# Shaping a minibinder against a DUF3786 protein

The target is a DUF3786 domain-containing protein from Gammaproteobacteria: MIEPNYIEIGTKEFSFTILNINPQKNLLPLTININGLSFGTLDSPTYMPSFIGDLKALVQGPFHKNYNLTIENFLENLCINQELIEHYRLTLEETFDDFSKIGVRNQESIFFLFKLHKNPFFIYPNLSEEIIYAEHVPINSVESALSELIKYVATLP

The starting design is an 86-residue minibinder: GAPTLTVVDRDGREVLRMEPGERDDFRERSLEERAILPIVYRADDRMPDRYVDRVARILGIDLSDGQREELFRQMLAVRDYLRERR

The predicted pose of the binder on its target:
């Protein structure tokens, strides 16, 4: 039997795992799943307005857009250019501060780079410190998951 | 003893009292404590307003300048305790 205290929102490419125990609209434990890799922690609740706001900026905002990036070149370009790294930095929310995070989109895809810092506050059994995890997903997958998350949060007290 | 984080709003009412504890079963803490502890752990002396603002936002309160200074002092004391233990 699947644990009734967990909710999955999204698709195989991009989804959220939520710990649904006495959930609160503004403080909700969740992780992000990108192509089978989980980032973040369920051990601390995420402040949802900040999290949702940053994801909206990634999907819709002008600062995270770069149509010169492709599936073939994004890792190389985003790993070595410090100006681009700072420009496309994702904050998300404080529960993700164990990671350095970059997000940028082209016309079709969103590109993510996550790196777990040394000496993290939380434990991440499936991730290695200082390794760059680079993933790409369709924009529609992130948009759809975010839309469903917003609807779910709106039902909470 | 171990330092305590006590947050008091503009009306002088205690909104949060948090002890770091030596053996921390993090999942037994309130949602607010679980959200605030990682902020405290990562606090940087050079950016006091960033961390105070995040705590105030989570708790949904406003703080006076004196309360902000006192909160940050407590955050650093708890931070140092947590970093020594962890």
């Amino acid at each position: 039997m699947i644990e009734p205290n967990y909710i999955e929102i999204g698709t195989k490419e991009f989804s959220f795992t939520i710990l649904n125990i006495n959930p609160q609209k503004n403080l909700l434990p969740l992780t992000i799943n990108i192509n089978g890799l989980s980032f973040g922690t369920l051990d601390s609740p995420t402040y949802m307005p900040s999290f949702i706001g940053d994801l909206k900026a990634l999907v819709q905002g002008p600062f995270h857009k770069n149509y010169n990036l492709t599936i073939e070149n994004f890792l190389e370009n985003l790993c070595i250019n410090q100006e681009l790294i700072e420009h496309y930095r994702l904050t998300l929310e404080e529960t993700f501060d164990d990671f350095s995070k970059i997000g940028v989109r082209n016309q079709e895809s969103i590109f993510f780079l996550f790196k777990l810092h040394k000496n993290p506050f939380f434990i991440y059994p499936n991730l290695s410190e200082e390794i760059i995890y680079a993933e790409h997903v369709p924009i529609n997958s992130v948009e759809s998951a975010l839309s469903e998350l917003i609807k779910y949060v709106a039902t909470l007290p | 003893g171990a330092p305590t984080l006590t947050v008091v709003d503009r009306d002088g009412r205690e909104v949060l009292r948090m002890e770091p504890g030596e053996r921390d079963d993090f999942r037994e803490r309130s949602l607010e404590e679980r959200a605030i502890l990682p902020i405290v752990y990562r606090a940087d002396d050079r950016m006091p307003d960033r961390y105070v603002d995040r705590v105030a936002r989570i708790l949904g309160i406003d703080l006076s300048d004196g309360q902000r200074e006192e909160l940050f002092r407590q955050m650093l004391a708890v931070r140092d305790y947590l970093r020594e233990r962890r």

The target site is built mostly from loops. It offers nonpolar side chains such as L19, L27, P29 and P45, the aromatic rings of Y47, F121 and F122, and an acidic stretch containing E93, E94, D97 and D98.

Every structure and binding outcome here comes from prediction, and none from measurement. Mutations are always in the binder, and each mutant is built from and compared with the reference, the best design so far. The first reference is the starting design, which cannot be placed on the target with confidence.

## The binder's helical surfaces

Is R57E, which reverses a charge in helix 3, bad news for binding? The original arginine has no reliable contacts to go by.

No, it is neither good nor bad: predicted binding is about the same, and the reference stays. The mutant's placement is also uncertain, so it says little about this position.

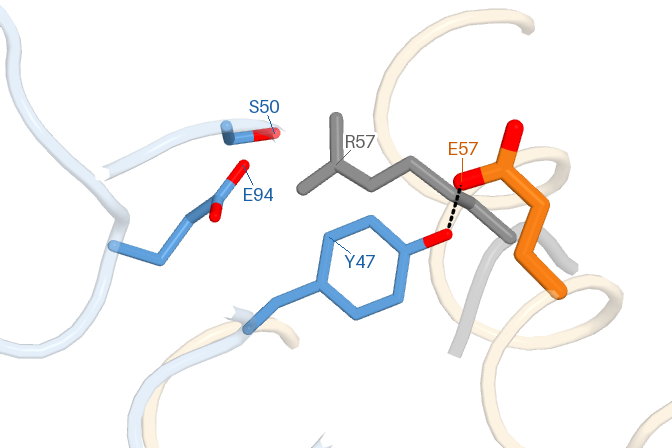
R57E with target Y47, S50 and E94; in close-ups the old side chain is gray, the new one orange and target residues blue. Dashes in these pictures mark polar contacts in a single prediction; some don't hold up in repeat predictions, and the text doesn't count them.

Suppose we drop R34E with A35D, which puts acids at neighboring helix 2 positions with no known partners. Would we miss a better binder?

No, predicted binding declines, and the pair is dropped. Added negative charge may suit an acidic site poorly, but no dependable pose supports that idea, and the two effects cannot be separated.

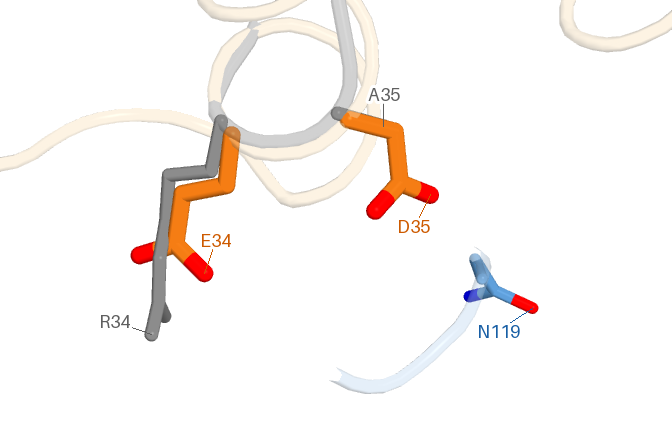
R34E and A35D with target N119, the old binder laid onto the new pose.

Is R42E worth pursuing? It reverses a charge farther along helix 2, where the arginine's contacts are likewise unresolved.

No, it is predicted to bind worse. The mutant has no trustworthy placement either, so contacts cannot explain the decline.

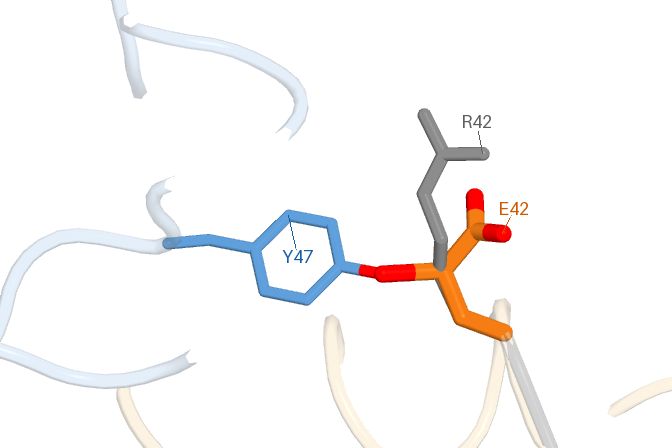
R42E with target Y47, the old binder laid onto the new pose.

Does F72Y hurt binding? It adds a hydroxyl to a helix 4 ring with no established target partner.

No, the prediction is about the same. How the binder docks remains unclear, and the mutation is not kept.

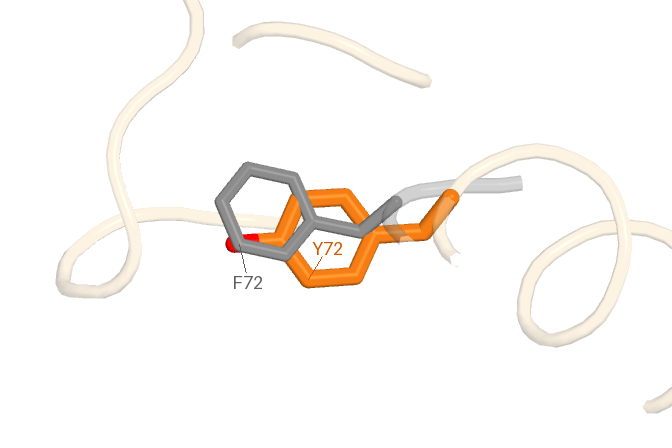
F72Y, with no target residue close enough to draw.

Would discarding R42Q, which replaces the helix 2 arginine with a neutral polar side chain, mean missing a better binder?

No, computed binding declines, still without a settled pose. Since both glutamate and glutamine fall short, arginine's positive charge or reach probably contributes something here.

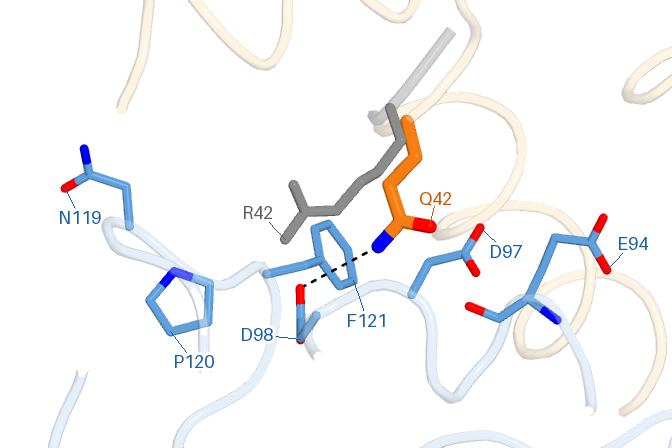
R42Q with target E94, D97, D98, N119, P120 and F121.

Is P38V worth following up? It replaces a proline within helix 2 whose contacts are undefined.

Yes, it is predicted to bind far better and becomes the reference. The binder now docks confidently, with V38 nestled against target E94, T95 and F122. Proline lacks the amide hydrogen needed for a helical hydrogen bond, so valine may steady the helix while supplying a compact nonpolar contact.

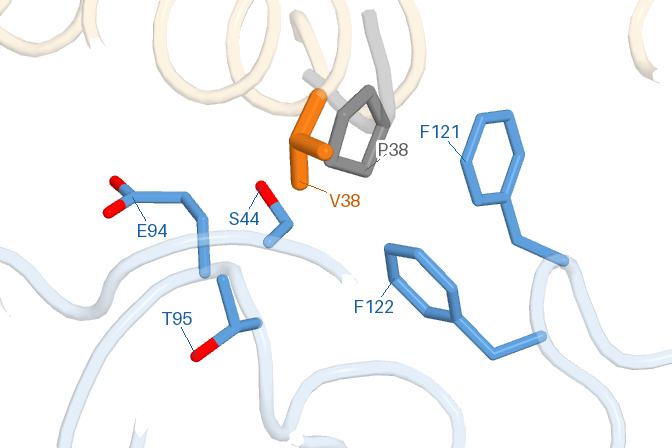
P38V with target S44, E94, T95, F121 and F122.

## Around the target's acidic stretch and F121

Is R23V with R42N bad news? In helix 1, binder R23 lies against target F121 and hydrogen-bonds to its backbone. Binder R42 rests on target E94 and D97, hydrogen-bonds to the E94 backbone and forms a salt bridge with D98.

Yes, predicted binding is worse, and both arginines stay. V23 makes no lasting target contact, while N42 retains only the packing against target D97. The shorter, neutral side chains seem unable to replace the polar interactions, though either mutation could be responsible.

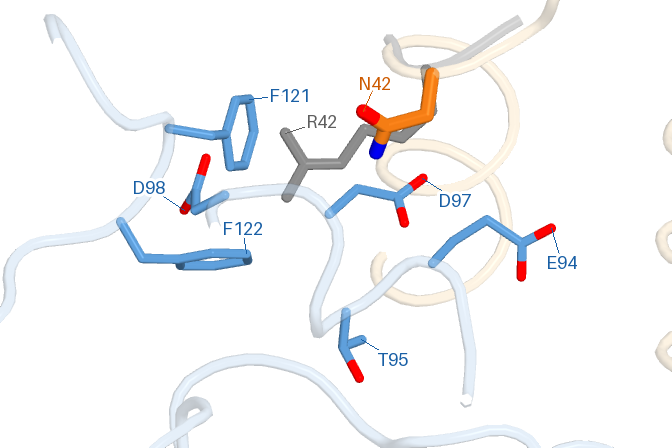
R42N with target E94, T95, D97, D98, F121 and F122.

Would we lose a better binder by setting aside R42G with R54A? Binder R42 engages the acidic stretch, while R54 in helix 3 leans on target Y47, hydrogen-bonds to S50 and forms a salt bridge with E94.

No, modelled binding declines. G42 has no persistent contact, and A54 only grazes target E94. Other binder arginines step in, R50 pairing with target D97 and R57 reaching target S50 and E94, but apparently they do not make up for the combined loss.

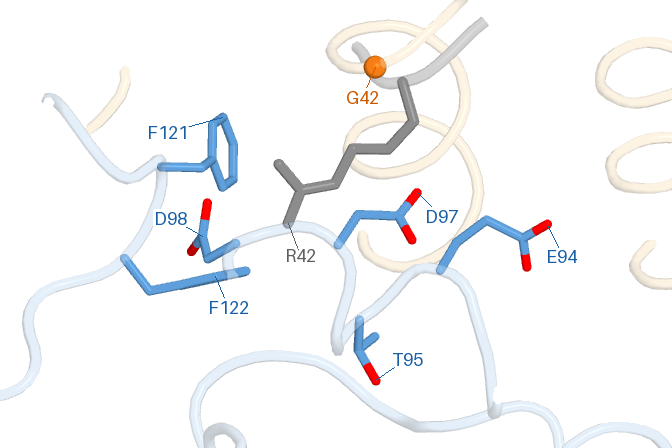
R42G with target E94, T95, D97, D98, F121 and F122.

Is D45E with R86Y worth pursuing? Both are binder loop positions: D45 has no stable target contact, and the terminal R86 just brushes target N119.

Yes, the mutant is predicted to bind better, and both mutations join the reference. Y86 settles against target F121, while E45 still has no steady partner. Packing between aromatic rings is a plausible explanation, but neither mutation is tested alone.

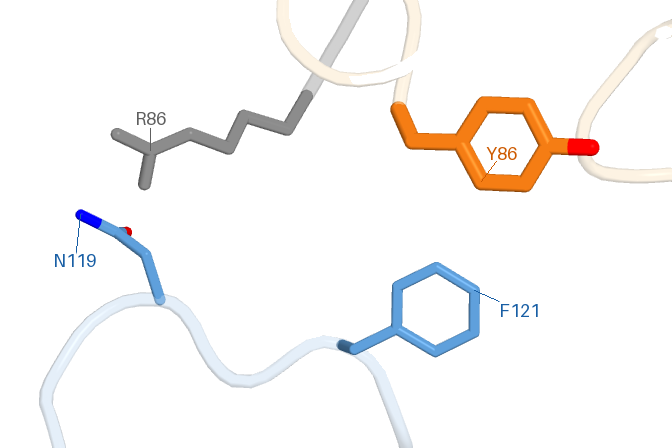
R86Y with target N119 and F121.

## Where helices 1 and 2 meet the target

Does L31W harm binding? The leucine, early in helix 2, sits against target P45.

No, it is good news: predicted binding improves, and W31 is carried forward. The tryptophan keeps target P45, extends to L19, N22 and P29, and hydrogen-bonds to the I21 backbone. Binder A35 also gains contact with target L27, although binder R27 loses its salt bridge to target D43. The broad indole ring probably covers surface that leucine cannot reach, and it brings a hydrogen bond donor too.

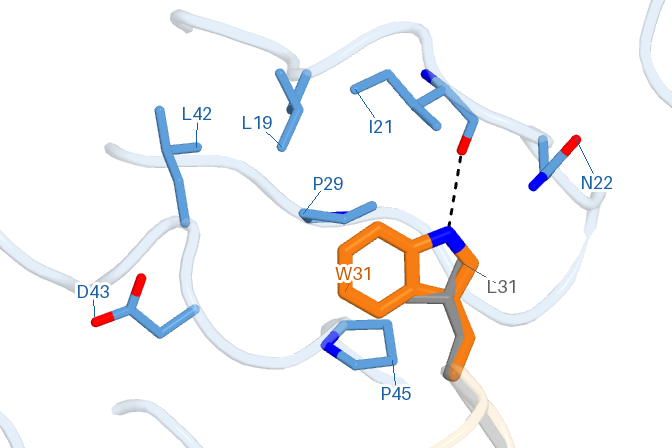
L31W with target L19, I21, N22, P29, L42, D43 and P45.

If we pass over V38K with I39V, do we miss a better binder? In the reference, V38 contacts target E94 and F122, and its neighbor I39 also meets E94.

No, predicted binding is far worse, and confident docking disappears. Lysine might look attractive near a glutamate, but a long, charged side chain probably fits poorly in this close-packed spot. Shortening I39 may contribute as well.

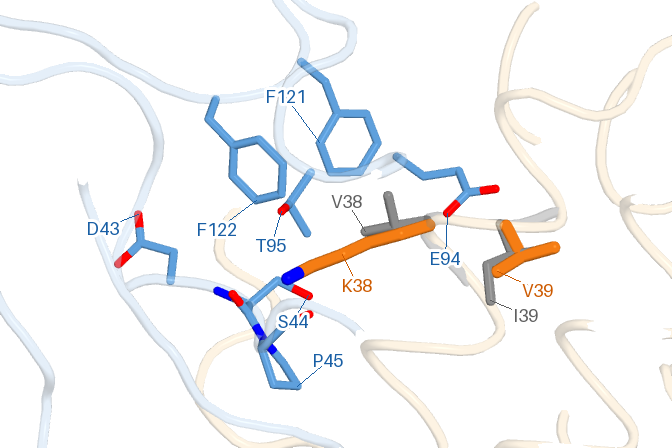
V38K and I39V laid onto the earlier design's pose, with target residues including E94, T95 and F122.

Does F26L merit a follow-up? This helix 1 phenylalanine lies against target S44, F121 and F122.

No, it is expected to bind far worse. L26 keeps only target F121. Binder A35 also loses target P45, while binder R34 gains a backbone hydrogen bond to target S44. Being nonpolar seems insufficient here, and the ring's size and flat shape are likely what let it span the two target loops.

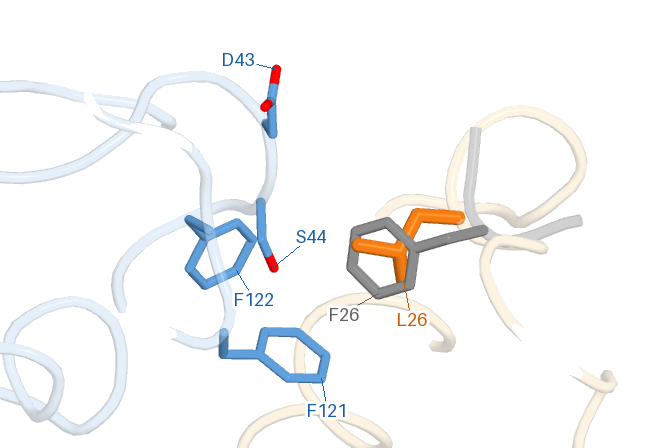
F26L with target D43, S44, F121 and F122.

Is E32D with R34E bad for binding? In helix 2, E32 only skims target L27, whereas R34 hydrogen-bonds to the backbone of target D43 and rests against S44.

Yes, the predicted loss is large, and the mutant has no reliable pose. Glutamate cannot donate arginine's side-chain hydrogen bonds and may be repelled by target D43. That makes R34E the likelier cause, though E32D cannot be cleared.

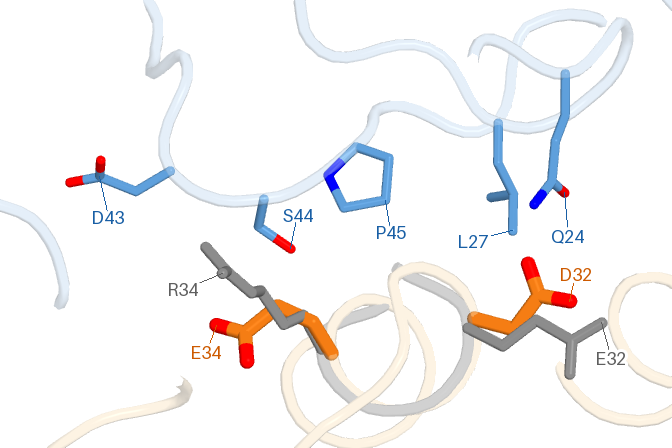
R34E and E32D laid onto the earlier design's pose, with target Q24, L27, D43, S44 and P45.

Would leaving out F26G cost us a better binder? It removes the side chain that meets target S44, F121 and F122.

No, computed binding is far worse, and the binder's placement becomes uncertain. Together with F26L, this suggests that the ring is an anchor. Glycine may also loosen helix 1.

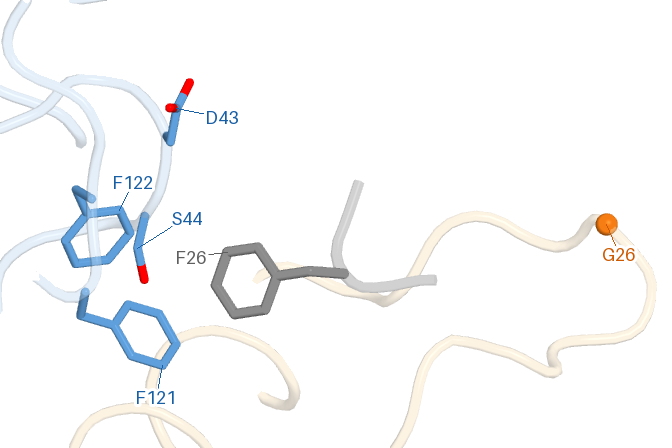
F26G laid onto the earlier design's pose, with target D43, S44, F121 and F122.

## Helix 4 and the surfaces facing target E94 and L27

Is A77R worth pursuing? This helix 4 alanine has no regular contact with the target.

Not for binding, which is predicted to be about unchanged, so the reference stands. R77 finds no steady partner either, suggesting that positive charge does little unless it is placed within reach of one.

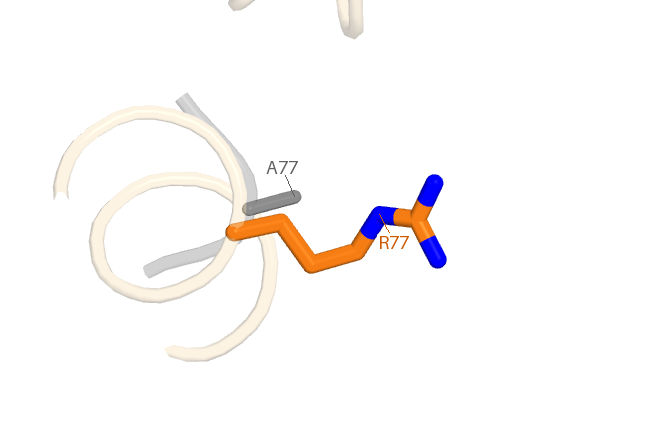
A77R, with no target residue close enough to draw.

Is R50K a setback? The helix 3 arginine forms a salt bridge with target E94.

No, nor is it an advance: modelled binding is about the same, and R50 stays. K50 makes only glancing contact with target E94. The bridge appears dispensable, perhaps because binder R54 also pairs with that glutamate.

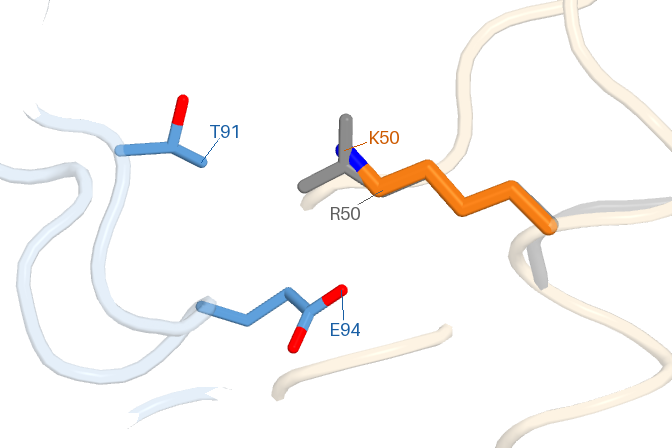
R50K with target T91 and E94.

Would dropping E32L mean overlooking a better binder? The original glutamate hardly reaches target L27.

No, it is predicted to bind about the same and is not kept. L32 still only brushes target L27, and binder R27 regains its salt bridge to target D43 without clear benefit. Position 32 may lie too far out for a nonpolar side chain to help.

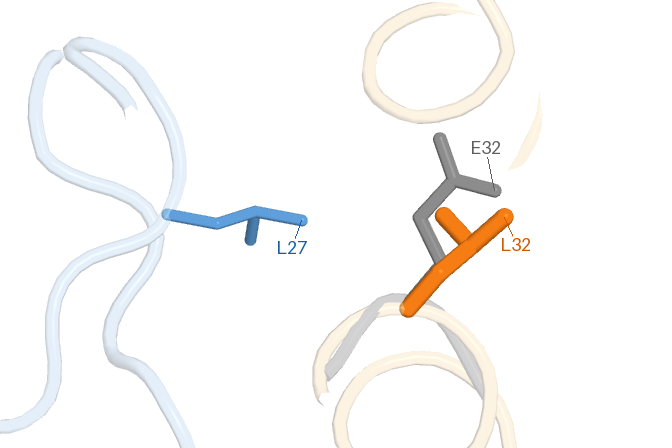
E32L with target L27.

Is E32R with I39T worth taking further? Binder E32 grazes target L27, and binder I39 presses against target E94.

No, it is predicted to bind worse. R32 remains marginal, and T39 has no lasting target contact. Packing is also lost between binder F26 and target S44, binder A35 and target L27, and binder V38 and target E94. In exchange, V38 meets target F121, and binder R27 and R50 form salt bridges with target D43 and D97, respectively. The smaller, more polar threonine may shift how helix 2 sits, but its effect is not isolated from E32R.

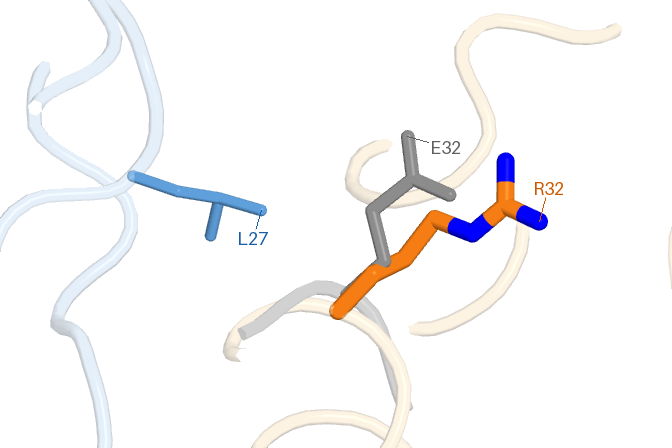
E32R with target L27.

## The whole interface

The best design carries L31W, P38V, D45E and R86Y. It has a confidently modelled interface and is predicted to bind far better than the starting design.

Its sequence is: GAPTLTVVDRDGREVLRMEPGERDDFRERSWEERAILVIVYRADERMPDRYVDRVARILGIDLSDGQREELFRQMLAVRDYLRERY

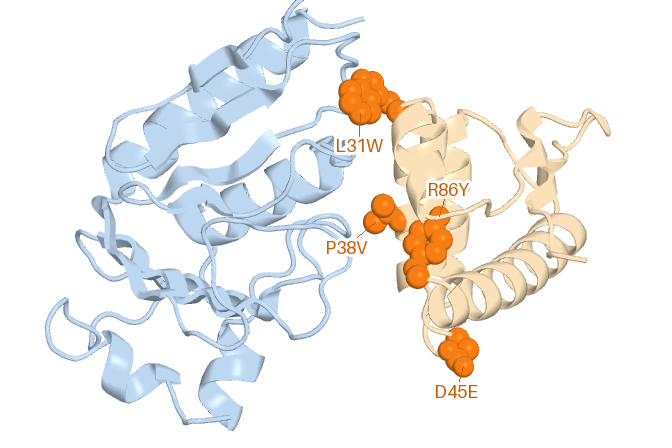
The final complex, with the target pale blue, the binder pale orange and side chains that differ from the start as orange spheres.

The predictions favor a closely packed nonpolar center built on binder helices 1 and 2. Position 38 does well with a compact, nonpolar valine, flanked by A35 and I39, although I39 is only changed alongside other residues. Aromatic side chains suit the surrounding loops: phenylalanine at 26 spans target S44, F121 and F122, and tryptophan at 31 covers the patch around target L19, P29 and P45. Binder Y41 and Y86 add rings against target F121, with the evidence for Y86 shared with D45E.

Around that center, the predictions favor arginines with specific partners. Binder R42 meets the acidic stretch and has the most consistent support. Binder R23 reaches the backbone of target F121, R34 that of target D43, and R54 the region around target S50 and E94, but their evidence comes from combined mutations. The single changes E32L, R50K and A77R make little predicted difference.

The changes to avoid, by these predictions, are proline at 38, a smaller non-aromatic side chain at 26 and loss of arginine at 42. Lysine at 38, acid at 34 and shorter side chains at 39 are also suspect. Extra salt bridges do not appear to make up for lost packing.